A binder for this site on small ribosomal subunit protein uS19c faces a mixed chemical problem. Helices, strands and loops place nonpolar side chains among lysines, acidic groups and exposed backbone, and covering any polar group costs it its contact with water.

The target sequence is: MTRSLKKNPFVANHLLRKIEKLNKKAEKEIIVTWSRASTIIPTMIGHTIAIHNGREHLPIYITDRMVGHKLGEFAPTLNFRGHAKNDNKSRR

The starting binder, a nanobody, is: QGQLVESGGGLVQPGGSLRLSCADAGDLSDEVVLAWYRQAPGKERELVARITSLGYTDYADFVKGRFTISRDNAKSTLYLQMNSLKPEDTAMYYCARRDPGRGGLAYWGQGTRVTVSA

Every structure and binding outcome here is a computed prediction, not a measurement. Numbering runs sequentially along each chain, not by an antibody scheme, and residues are the binder's unless marked as the target's. Each round modifies the incumbent, the best design so far.

Does E31G + V33Y + R50N + L54I compromise predicted binding relative to the starting design? Yes, severely. At the start, E31 hydrogen-bonds through its backbone to target Y61, and L54 likewise to target D64. V33 rests against target I45 and G46, while R50 bonds to the backbone of target I45. The variant cannot be placed reliably, and no one substitution can be blamed.

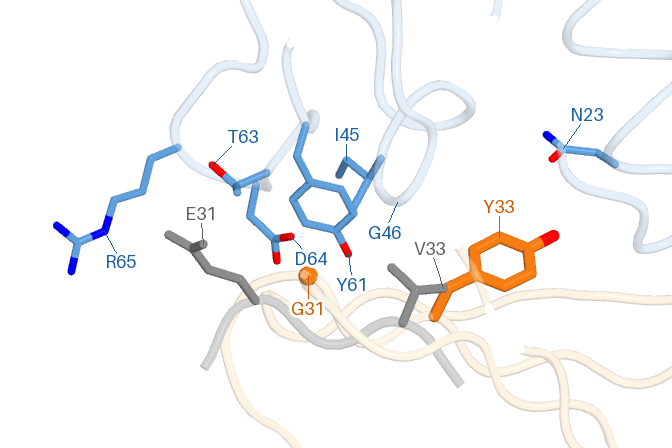
E31G and V33Y, with old side chains gray, new ones orange, and target residues including I45, G46 and Y61 blue. Dashes in these pictures mark polar contacts in a single prediction; the description keeps to bonds found in a majority of the models.

Would R50G + T52S + L54F + Y56F leave modelled binding better or worse? Far worse, with no dependable pose. All four lie in CDR2, where T52 and Y56 cover target I45 and T52 hydrogen-bonds to target D64. Reshaping so much of this loop may spoil its fit.

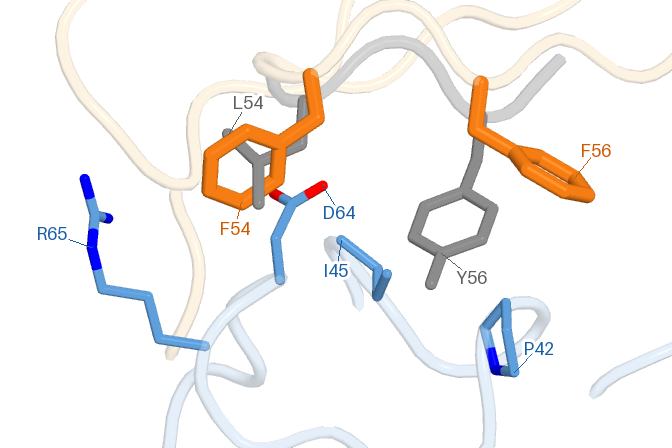
Y56F and L54F, overlaid on the earlier pose, near target P42, I45 and D64.

Is predicted binding worse or better with E31H + R50S + D99I + G103V? Much worse, and the docking becomes uncertain. Besides changing E31 and R50, this alters CDR3, where D99 grazes target Y61 and the G103 backbone bonds to target T48. R50 is replaced in all three rounds so far, which is suggestive but not proof.

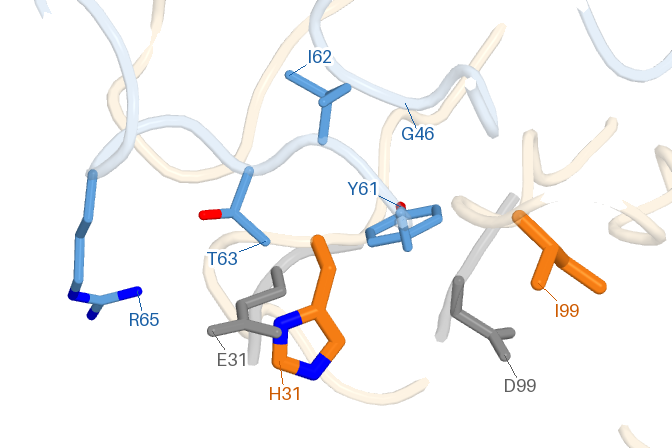
E31H and D99I, overlaid on the earlier pose, near target Y61 and T63.

What is the computed effect of E31V + V32P + L54G + P100E? Roughly neutral, so the starting design stays. In CDR1, V31 gives up target Y61 and T63, while P32 picks up that tyrosine, which E100 also still touches. G54 keeps the backbone bond to target D64, which needs no side chain. G103 loses target T48 and W108 loses target K28, so gains and losses may cancel.

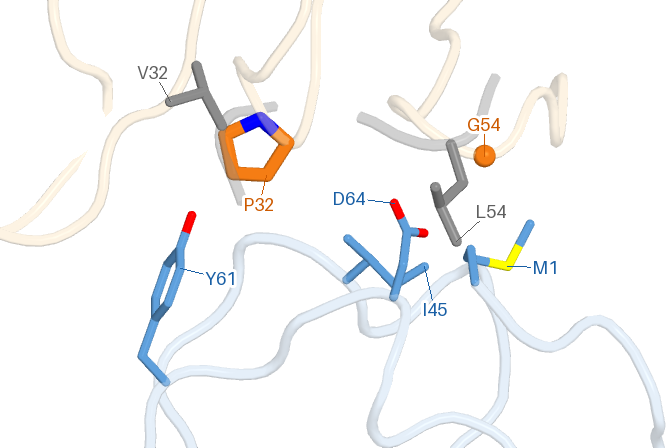
L54G and V32P with target I45, Y61 and D64.

Does A106P compromise predicted binding? No, it is a large improvement and becomes the incumbent. This CDR3 alanine has no steady contact, whereas proline nestles against target E27 and K28. D30 also gains a salt bridge to target R65, and L105 reaches target E29. The ring plausibly adds packing surface while stiffening the loop.

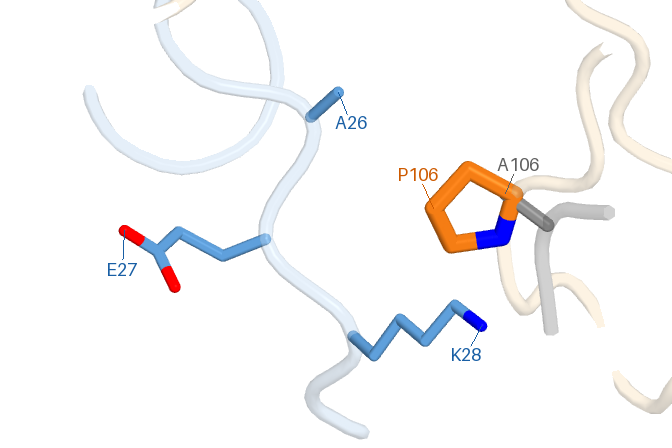
A106P beside target A26, E27 and K28.

Would P106D leave modelled binding better or worse than the incumbent's? Worse. Aspartate only brushes target K28, despite their opposite charges. R50 gains a bond to the backbone of target T43, but E31 and R98 lose their bonds to target Y61, and V33 leaves target G46. Shape seems to matter more than charge here.

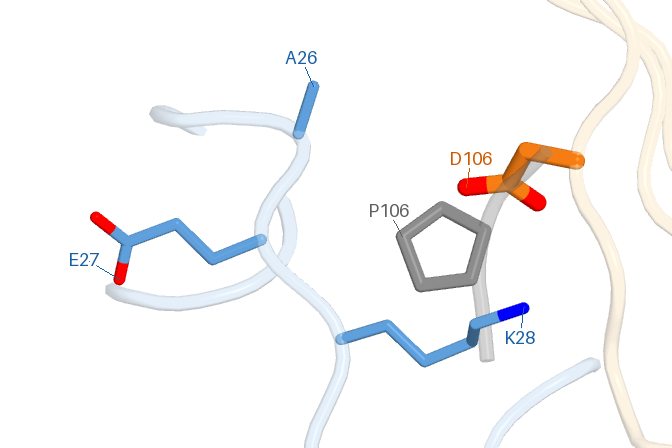
P106D beside target A26, E27 and K28.

Is predicted binding worse or better with R50S + D58T + R98K + G104Q? Far worse, with no trustworthy placement. D58 and G104 scarcely meet the target, but R50 engages target N23 and I45, and R98 engages target G46 and Y61. The arginines are therefore plausible suspects, though neither is isolated.

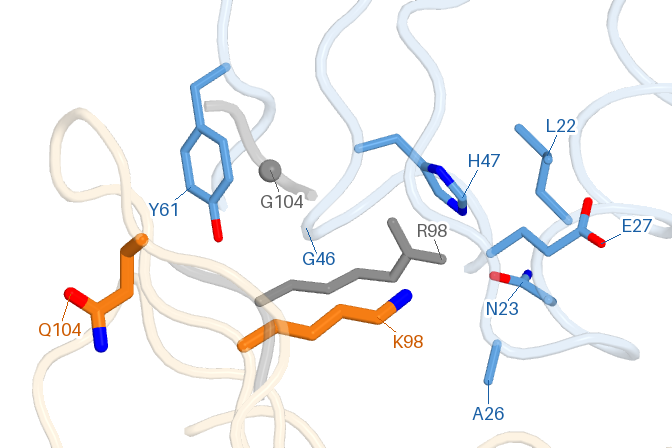
R98K and G104Q near target G46, H47 and Y61.

How would you characterise the computed effect of L54G + D58L + P100K + L105I? Favourable: binding is expected to improve, and all four are carried forward. Where D58 only skims target T43, leucine packs against target N23 and T43, perhaps because it is easier to bury than a carboxylate. G54 keeps its bond to target D64, K100 stays on target Y61, and I105 retains target K28 but not E29. R98 adds contact with target H47. The credit belongs to the set.

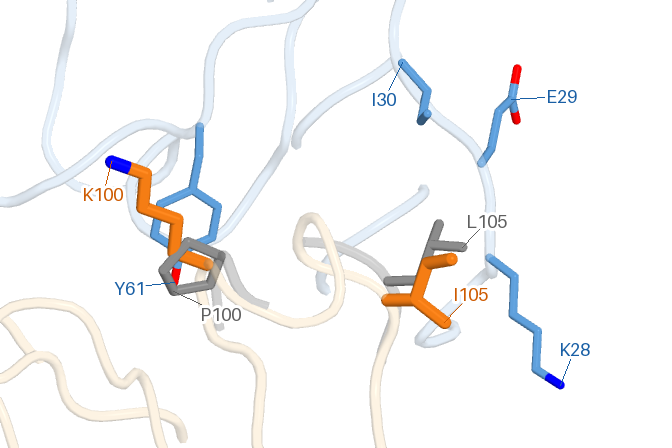
L105I and P100K near target K28, E29 and Y61.

Does T52K + L58M + R98K + G103I compromise predicted binding? Yes, greatly, and no reliable pose emerges. Each replaced residue has partners: T52 meets target I45 and D64, L58 target N23 and T43, R98 target L22, G46 and H47, and G103 target T48. Any of these changes could matter.

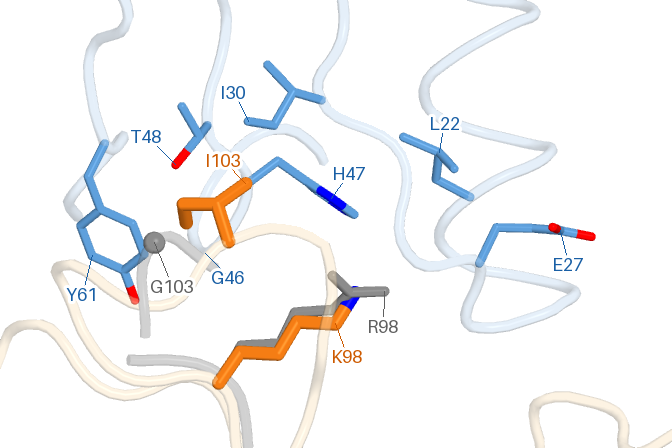
G103I and R98K, overlaid on the earlier pose, near target L22, H47 and T48.

Would T52K alone leave modelled binding better or worse? Far worse, again without a credible pose. Lysine might seem a natural partner for target D64, but compact threonine already bonds to it while touching target I45. The longer chain probably does not fit.

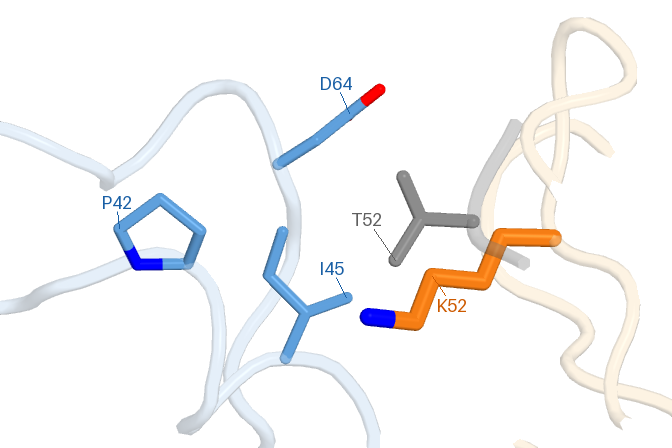
T52K beside target P42, I45 and D64.

Is predicted binding worse or better with R98P? Worse. This CDR3 arginine hydrogen-bonds to the backbone of target L22 and lies along target G46 and H47, whereas proline merely grazes target K28. D99 gains a bond to target Y61, but K100, G103 and I105 lose contacts, suggesting that the loop shifts.

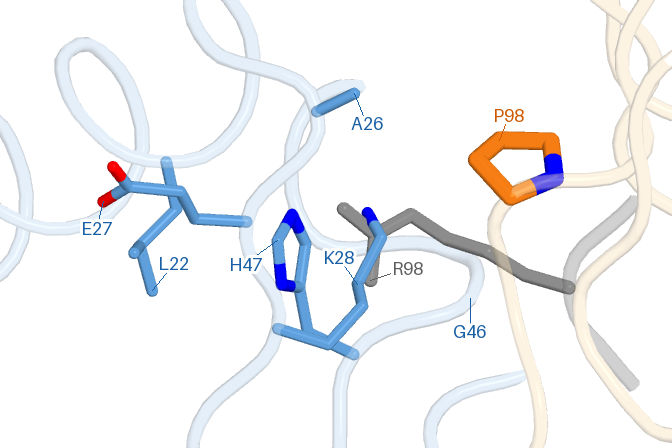
R98P with target L22, K28, G46 and H47.

What does R98E do to computed binding? It weakens it. Glutamate forms a salt bridge with target K28 in place of arginine's contacts. Y37 and R50 also let go of target N23, and E44 loses its salt bridge to target K25. The new charge pair apparently cannot repay those losses.

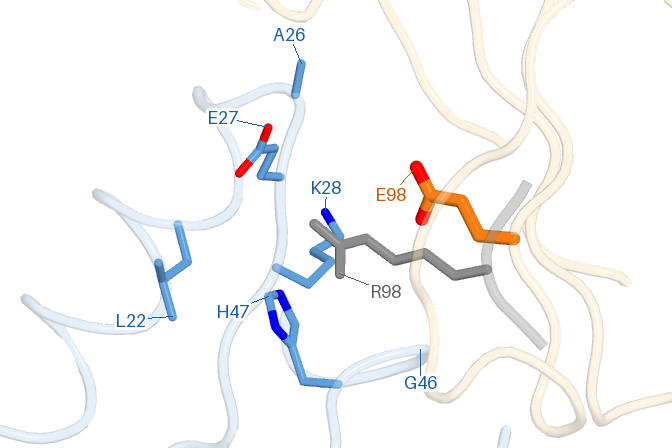
R98E with target L22, K28, G46 and H47.

Does L28I + E31I + K100P + I105E compromise predicted binding? Yes, heavily. Position 28 has no steady contact either way, I31 drops target Y61 and T63, P100 still meets target Y61, and E105 still meets target K28. R98 trades its previous partners for the backbone of target E27, while R50 and Y56 gain contacts. These mixed changes do not clearly explain so large a fall.

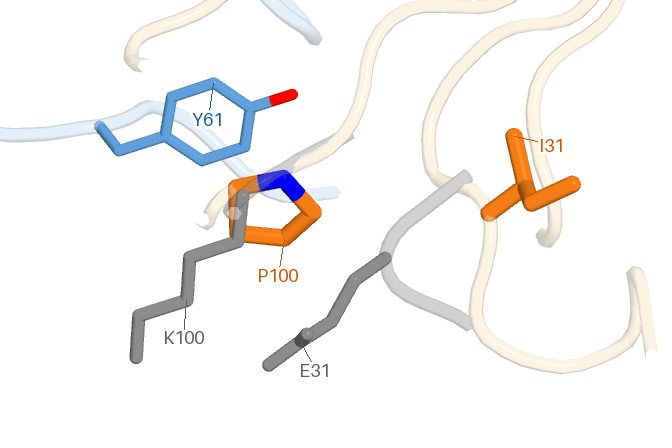
E31I and K100P near target Y61, with the old binder overlaid on the new pose.

Would V33M + G54P + G103D + G104L leave modelled binding better or worse? Much worse, with the placement uncertain. V33 sits against target I45 and G46, and the G54 and G103 backbones bond to target D64 and T48, respectively. Added bulk may crowd the interface, and proline lacks the backbone NH needed to donate a hydrogen bond.

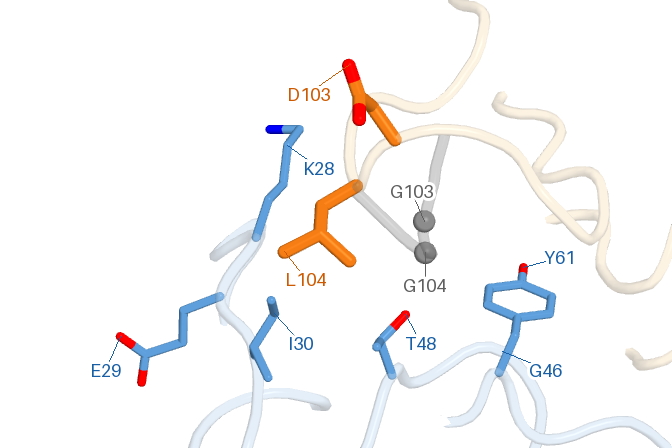
G104L and G103D near target G46, T48 and Y61.

Is predicted binding worse or better with E31D? Neither: it is about equal, and the incumbent stays. Aspartate preserves the backbone bond to target Y61 and the contact with target T63, so glutamate's extra length seems unnecessary.

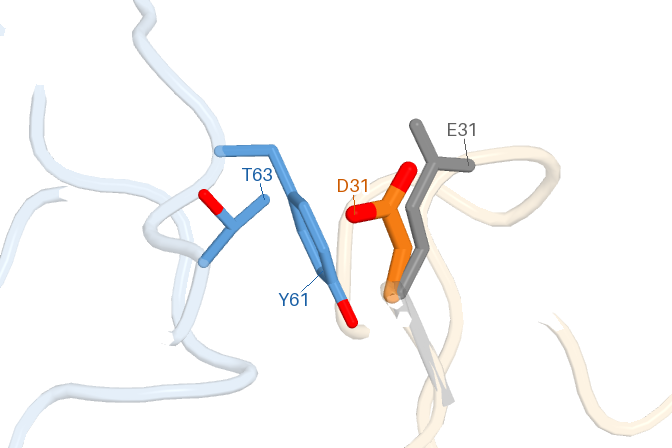
E31D beside target Y61 and T63.

How would you characterise the computed effect of T52R? Strongly unfavourable. Arginine still touches target I45 and makes a salt bridge with target D64, but S53 and G54 lose their hydrogen bonds to that aspartate, and R50 leaves target N23. As with lysine, a long cation appears to disrupt a loop that threonine fits.

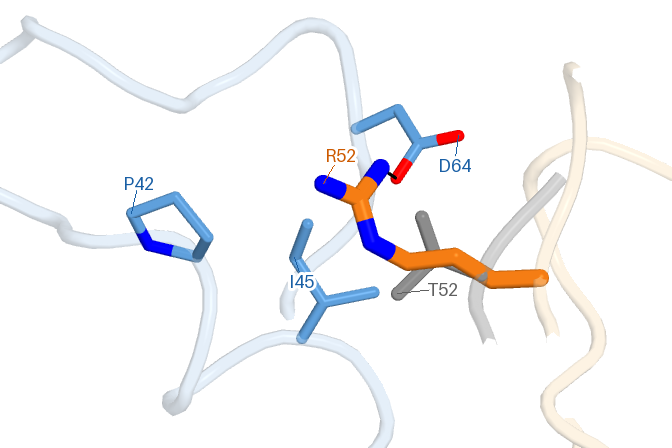
T52R beside target P42, I45 and D64.

Does R50H compromise predicted binding? Yes, it does. Arginine lies against target N23 and bonds to the backbone of target I45, while histidine only brushes that asparagine, probably for lack of reach. New contacts from E31 to target R65 and from Y56 to target V67 do not compensate.

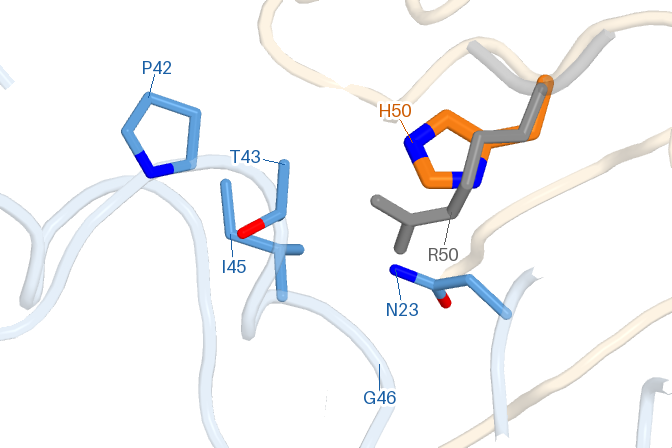
R50H with target N23, T43 and I45.

Would G103H leave modelled binding better or worse? Neither: it looks much the same, so glycine is kept. The hydrogen bond to target T48 comes from the binder's backbone and survives the added ring, which may explain the tolerance.

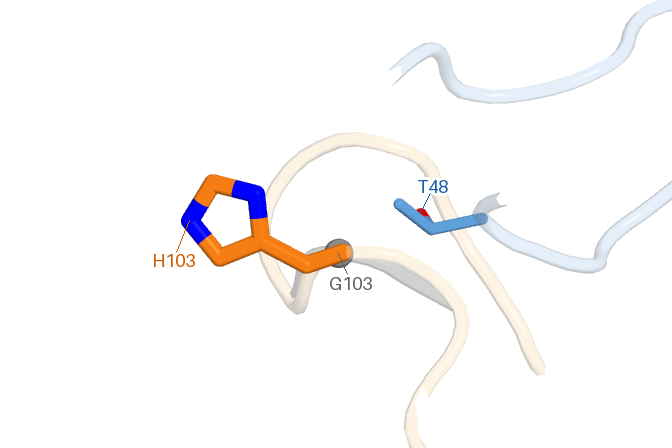
G103H beside target T48.

Is predicted binding worse or better with R50F + G54F + D99T + K100T? Far worse, and the complex cannot be modelled with confidence. Phenylalanine cannot reproduce the R50 side chain's bond to target I45. However, G54 at target D64 and both D99 and K100 at target Y61 change too, leaving the cause unresolved.

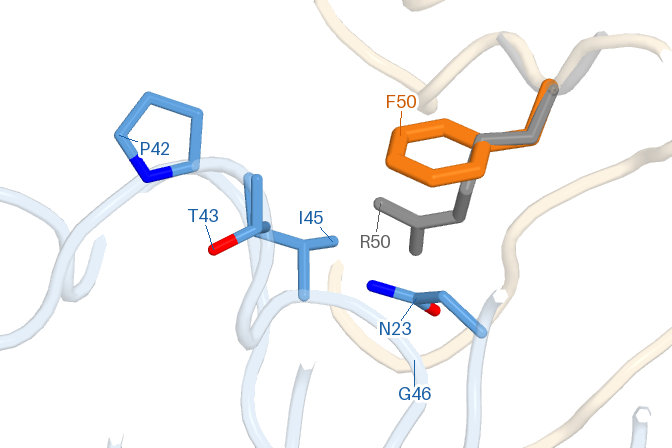
R50F, overlaid on the earlier pose, near target N23, T43 and I45.

The best design overall comes from round eight and carries L54G + D58L + P100K + L105I + A106P. It is predicted to bind far better than the start, with a confidently modelled interface.

Its sequence is: QGQLVESGGGLVQPGGSLRLSCADAGDLSDEVVLAWYRQAPGKERELVARITSGGYTLYADFVKGRFTISRDNAKSTLYLQMNSLKPEDTAMYYCARRDKGRGGIPYWGQGTRVTVSA

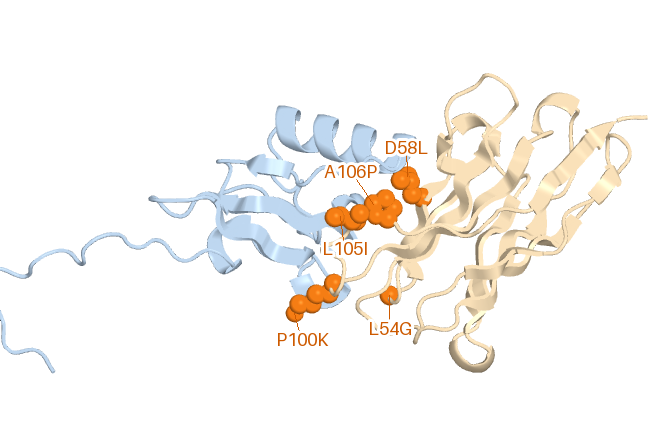
The final complex, with the target pale blue, the binder pale orange and side chains that differ from the start as orange spheres.

In CDR2, the predictions favour a long hydrogen-bond donor, arginine, at 50 to reach the backbone of target I45, and compact threonine at 52, which joins S53 and the G54 backbone around target D64. V33 and Y56 help cover target I45. Leucine at 58 adds packing, though its benefit is seen only alongside other substitutions.

In CDR3, they favour arginine at 98, spanning target L22, G46 and H47, and proline at 106 against target A26 and K28. Framework residues Y37, E44, L47 and W108 hold the target's stretch from N23 to A26, but none is varied. Positions 31 and 103 bond through their backbones and tolerate aspartate and histidine, respectively.

The predictions argue against long cations at 52, histidine at 50, proline or glutamate at 98, and aspartate at 106. On this surface, they reward close fit and intact hydrogen bonds over a new charge pair gained at their expense.